# Side-chain recognition between a minibinder and an HPt domain

The target was an HPt domain-containing protein from Cytophagales, or possibly one domain of it.

Target sequence: MYQLISPQTIIQYFGDDDEEMLREMIQIIIDTNLHDLKQLKQYYDNEEYAVIKKKCHKAKPSMSYVGAMKTRKLLEEIEGNLENSFDTYQELLRQIDIIEQELKNFLKSI

The binder was a helical miniprotein of 78 residues.

Starting sequence: MSAEEIRRIARRAYRRLLKIARRVRDDEDGREILRGLAELFAEFLLREMRKEGDPEEVKEYVREAEKLMRAIREILRE

Predicted starting complex, target first:
Amino acid sequence: MYQLISPQTIIQYFGDDDEEMLREMIQIIIDTNLHDLKQLKQYYDNEEYAVIKKKCHKAKPSMSYVGAMKTRKLLEEIEGNLENSFDTYQELLRQIDIIEQELKNFLKSI
Amino acid sequence: MSAEEIRRIARRAYRRLLKIARRVRDDEDGREILRGLAELFAEFLLREMRKEGDPEEVKEYVREAEKLMRAIREILRE
């Protein structure tokens, strides 16, 4: 049912006994990491690779928390070759759109 | 989000993160995830507090958040 995230991983680390706090934590990931990752094109255009690296680095623990290990791998690839990473970034954008939808679906299911 | 709501969310979240830290302190993967989530949470709420609070409220929040982050790190590092 879920292609990129793992509800099992989310529940494993955070638990399922406080649904309201779980919703808030996931919403913060959507509103910070996923939002920031959608906004990197301007930094590619301006060759501000340090900002791109920082945003990708900060998102890796959140991707692990939600079980999105394929997406975490893309973040590592971008960090490892910043100047040649725009094609990888375009794939990252597709995956974070899916992750956001899957997280929203997960929030509806609980 | 109001400064009061930010503080309420912060207290609940940090208490939850402390509980998780005690549970995962011997799980290296869990420790890395929790450390990252705690930093993300702290940065998000500080950003929101700076938008909504006056300078004194922000200063008080920073001090409180730093204490809680130290507590989490001590649990994770021993």

The site was mostly helical. It combined a hydrophobic surface (target Y13, F14, M21, M25, I28, I29 and Y65) with an acidic stretch (D17, D18, E20 and E24) and the basic K58. Binder helices 1 and 2 lay against it.

All structures and outcomes here are computed predictions, not laboratory measurements. Each trial was compared with the parent sequence, the best design up to that point, and its swaps were kept only if they improved on it.

## Trial 1: E32S, I33V, L37F and L40Y

In binder helix 2, E32 grazed target P61, I33 touched Y13, S64 and Y65, L37 rested on Y65, and L40 met I28, I29 and N33. Together the swaps were predicted to impair binding severely. No reliable pose emerged. The new rings may have crowded the interface, but no single swap could be blamed.

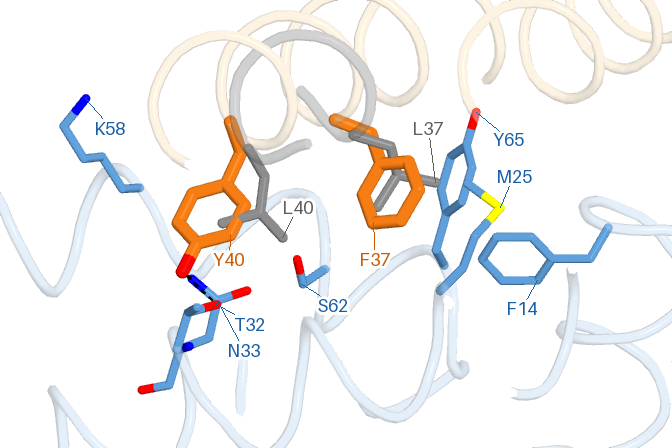
L40Y and L37F near target N33 and Y65, with old side chains gray, new ones orange and target residues blue. The close-ups each come from a single predicted structure, whose polar contacts are dashed; a bond that most other predictions lack is treated as absent in the text.

## Trial 2: I33H

This swap altered only binder I33, which lay against target Y13, S64 and Y65. Predicted binding was impaired. Histidine kept only Y65, suggesting that a polar ring suited this aromatic patch less well than an aliphatic chain.

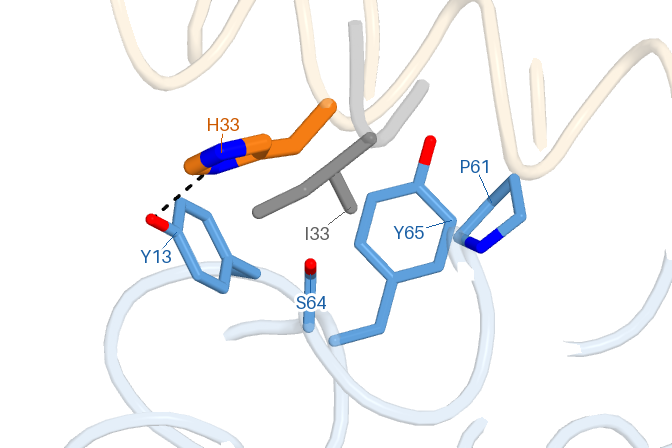
I33H beside target Y13, P61, S64 and Y65.

## Trial 3: A13G, D29E and L37A

Binder A13, in helix 1, touched target M21; in helix 2, D29 brushed Y13 and L37 met Y65. The combination was predicted to impair binding greatly and left the pose uncertain. Glycine and alanine both removed nonpolar surface, a plausible cause.

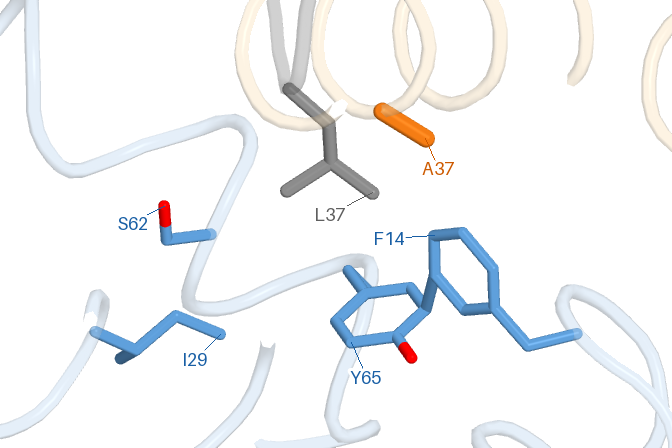
L37A with target F14, I29, S62 and Y65.

## Trial 4: I9N, R12I and I20W

Along binder helix 1, I9 skimmed target E24, R12 formed salt bridges with D18 and E20, and I20 lay on F14. The prediction was for sharply impaired binding, without a dependable pose. Lost charge pairing or tryptophan's bulk could have been responsible.

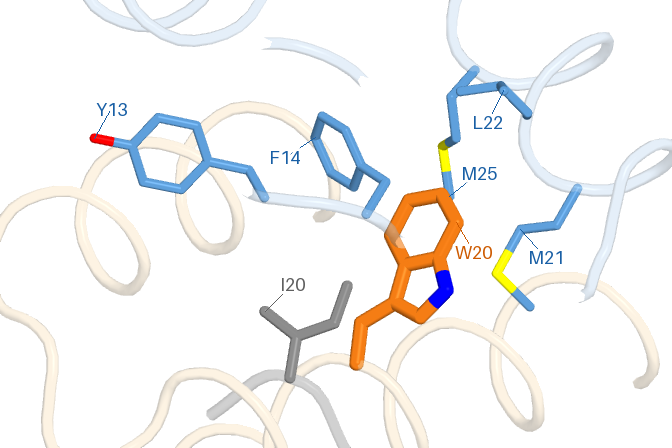
I20W among target Y13, F14, M21 and M25.

## Trial 5: E43R

Binder E43, in helix 2, formed a salt bridge with target K58. Reversing its charge was predicted to impair binding severely. No convincing pose remained, probably because attraction to the lysine had become repulsion.

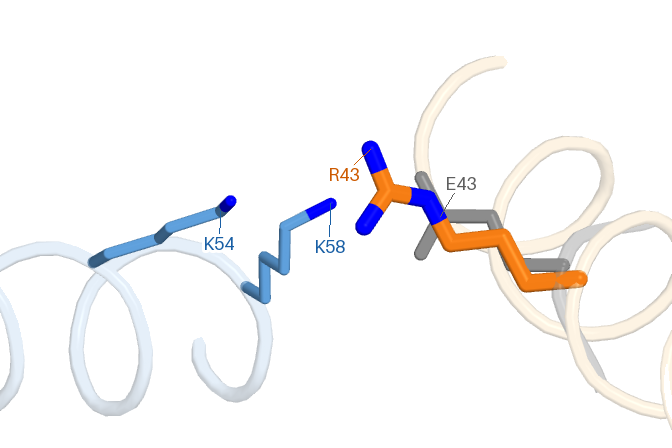
E43R near target K54 and K58.

## Trial 6: A13K, L40V, F41Y and F44W

Binder A13 touched target M21, while L40, F41 and F44 of helix 2 clustered around target I28, with M25, I29, T32 and N33 nearby. A large impairment of binding was predicted. With no trustworthy pose, the individual effects could not be separated.

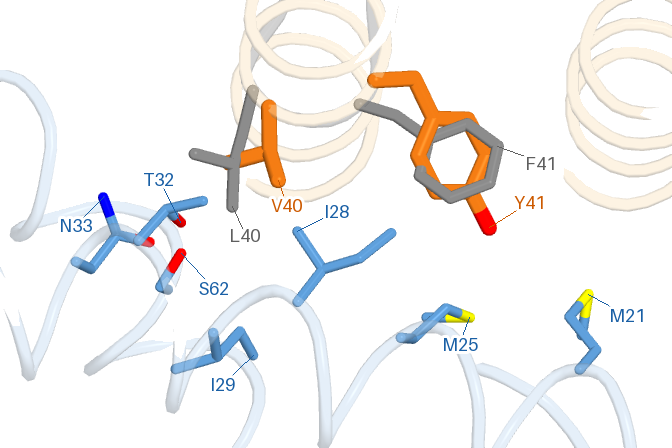
L40V and F41Y near target M25, I28, I29 and N33.

## Trial 7: F41Y

Binder F41 sat against target M25 and I28. On its own, this swap was predicted to improve binding, and it entered the parent sequence. Tyrosine retained that packing, reached target M21 and hydrogen-bonded to E24. Its hydroxyl apparently found a partner at the edge of the hydrophobic surface.

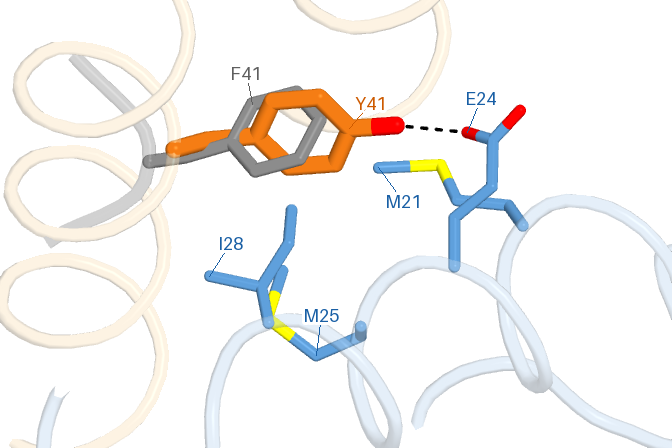
F41Y with target M21, E24, M25 and I28.

## Trial 8: G30Y

Binder G30, early in helix 2, lightly touched target Y13. Predicted binding was essentially unchanged, so glycine stayed. The tyrosine found no lasting partner and the pose shifted. Gains, including a salt bridge from binder D29 to target R72, may have offset lost packing on target F14 and M21.

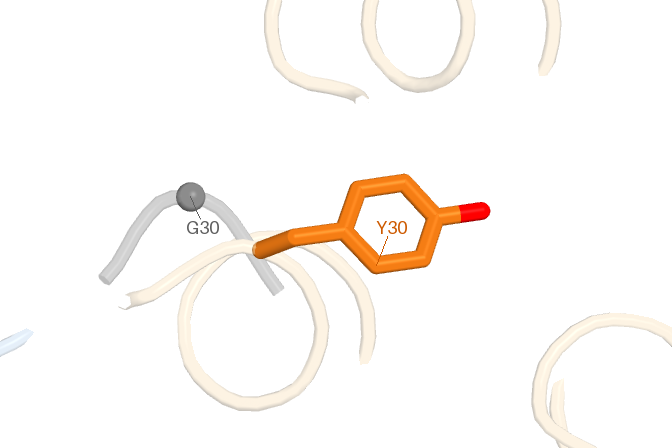
G30Y, with the old binder laid onto the new pose and no target residue near enough to draw.

## Trial 9: I20M, I33M and Y41F

Binder I20 touched target F14, I33 met Y13, S64 and Y65, and Y41 held its hydrogen bond to E24. The set was predicted to improve binding greatly and gave the new parent sequence. Binder M20 spanned target Y13, F14, M25 and Y65, M33 kept the same partners, and F41 gave up the hydrogen bond. Methionine's flexible reach at position 20 was a plausible contributor, though the trial did not isolate it.

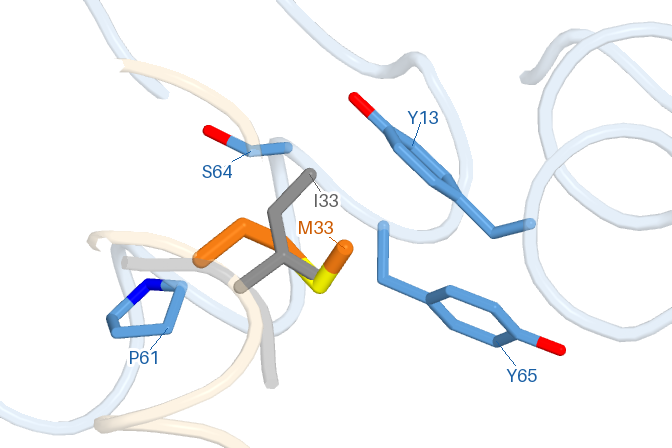
I33M against target Y13, P61, S64 and Y65.

## Trial 10: M20V

Binder M20 lay among target Y13, F14, M25 and Y65. Valine was predicted to impair binding heavily. It touched only Y13, and was probably too short to fill the space between the rings.

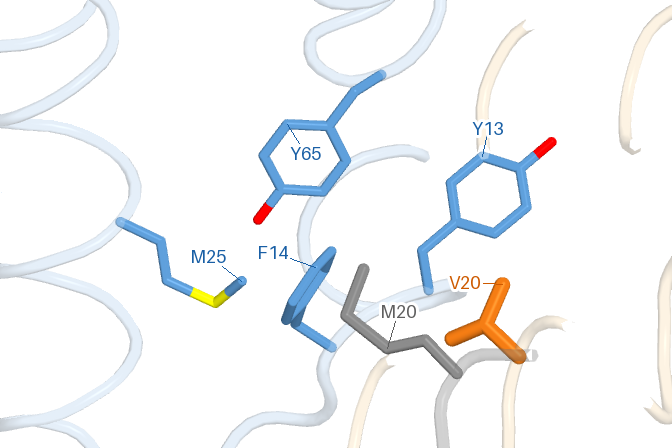
M20V with target Y13, F14, M25 and Y65.

## Trial 11: A13T, L17M and L40K

Binder A13 touched target M21, L17 in helix 1 grazed M25, and L40 met N33. These swaps were predicted to impair binding greatly. In a shifted pose, binder T13 hydrogen-bonded to target E24, M17 packed against M25, and K40 paired with D36 but approached the like-charged K55. Binder R12 lost its bridges to target D18 and E20, and the new polar contacts apparently did not compensate.

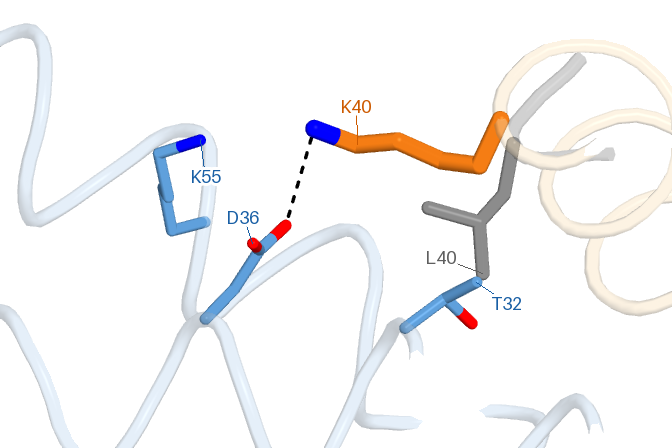
L40K near target T32, D36 and K55, with the old binder laid onto the new pose.

## Trial 12: F41Y

Binder F41 again rested on target M25 and I28, now in a parent sequence carrying M20 and M33. This time tyrosine was predicted to impair binding severely. The pose moved, its hydroxyl bonded to the backbone of target Y13, and binder M20 lost target F14. The swap's value evidently depended on the surrounding sequence.

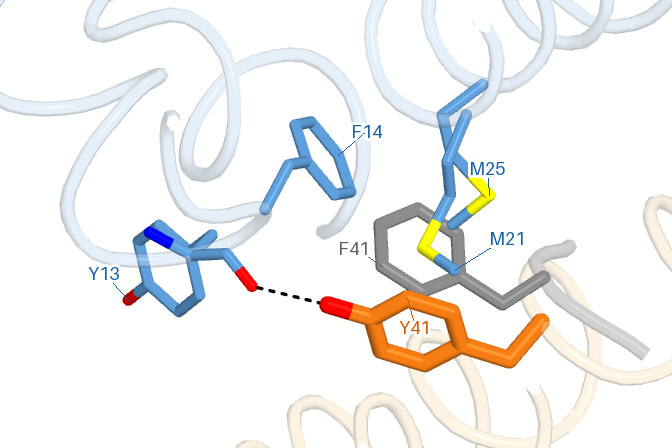
F41Y near target Y13, F14, M21 and M25, with the old binder laid onto the new pose.

## Trial 13: R16I, V24Y, L37M and F44M

In binder helix 1, R16 paired with target D17, bonded to the F14 backbone and packed against F14 and M21, while V24 touched Y13. Binder L37 met target I29 and Y65, and F44 covered I28 and T32. Impaired binding was predicted. The pose shifted: binder Y24 bonded to target Y13, M37 reached Y13 and F14, and M44 moved toward M21. Binder I16 kept only target F14, so the loss of arginine's polar contacts may have contributed.

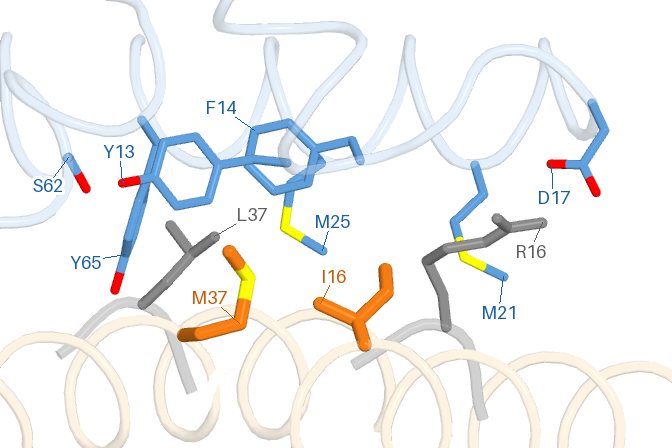
L37M and R16I near target F14, D17, M21 and Y65.

## Trial 14: R12K, R23M, M33L and L45F

Binder R12 bridged to target D18 and E20, R23 in helix 1 bonded to the Y13 and F14 backbone, and M33 touched Y13, S64 and Y65. Binder L45, in helix 2, had no regular partner. The swaps were jointly predicted to improve binding and were carried forward. Binder K12 preserved the salt bridges, M23 packed against target Q12 and Y13, L33 traded Y13 for P61 and R72, and F45 reached I28. Broader packing with charges intact may explain the gain, although binder M20 lost target F14 and M25.

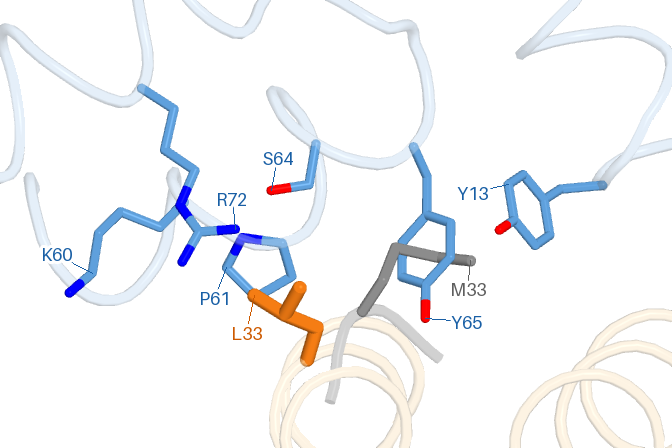
M33L among target P61, S64, Y65 and R72.

## Trial 15: R16Y

Binder R16 paired with target D17, bonded to the Y13 and F14 backbone, and lay along F14, M21 and M25. Tyrosine was predicted to impair binding drastically. It hydrogen-bonded to D17 and kept the methionines, but lost the salt bridge and backbone bonds. A neutral ring seemingly could not replace arginine's charged, multi-donor tip.

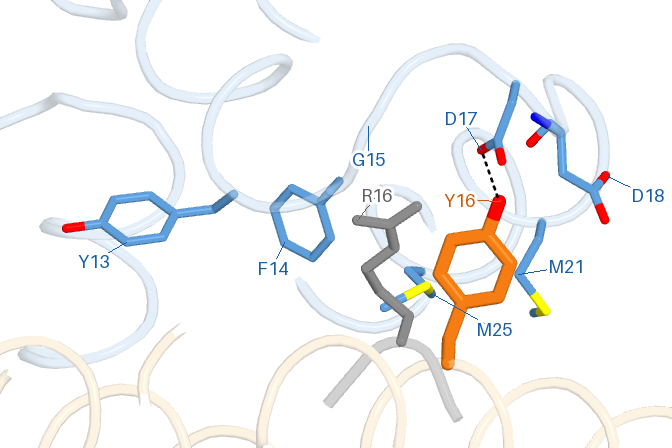
R16Y with target Y13, F14, D17, M21 and M25.

## Trial 16: R35S, F44Y and I75L

Binder F44 touched target I28 and T32; R35 in helix 2 and I75 in helix 3 made no consistent contact. Little change in binding was predicted, and the parent sequence stood. Binder Y44 kept the same partners, suggesting room for a hydroxyl, while S35 and L75 remained unengaged.

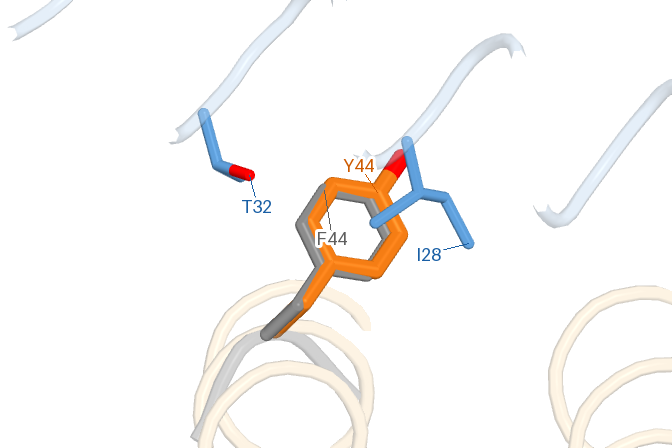
F44Y against target I28 and T32.

## What the target wants from a binder

The best design came from trial 14 and differed from the start by R12K, I20M, R23M, I33L and L45F. Its interface was modelled with confidence, and its predicted binding was greatly improved.

Final sequence: MSAEEIRRIARKAYRRLLKMARMVRDDEDGRELLRGLAELFAEFFLREMRKEGDPEEVKEYVREAEKLMRAIREILRE

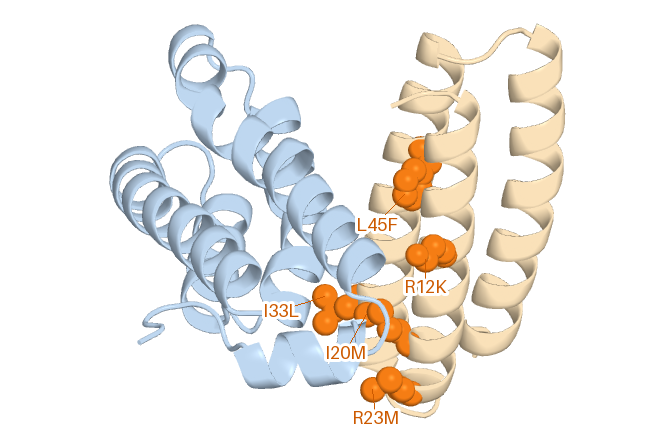
The final complex, with the target pale blue, the binder pale orange and side chains differing from the start as orange spheres.

The predictions favored hydrophobic packing flanked by complementary charges. On binder helix 1, that meant a basic residue at 12 for target D18 and E20, arginine at 16 for D17 and the nearby backbone, and a long, flexible methionine at 20 against the aromatic rings. On helix 2, they favored leucine or methionine at 33 and leucine at 37 around target Y65, aromatic rings at 41 and 44 over I28, and glutamate at 43 opposite K58. Binder M23 and F45 added packing, but were tested only within a group.

The single swaps argued against tyrosine at binder position 16, valine at 20, histidine at 33 and arginine at 43. Tyrosine at 41 was predicted to help in the starting sequence but to harm once M20 and M33 were present, so a favorable swap needed retesting whenever the parent sequence changed.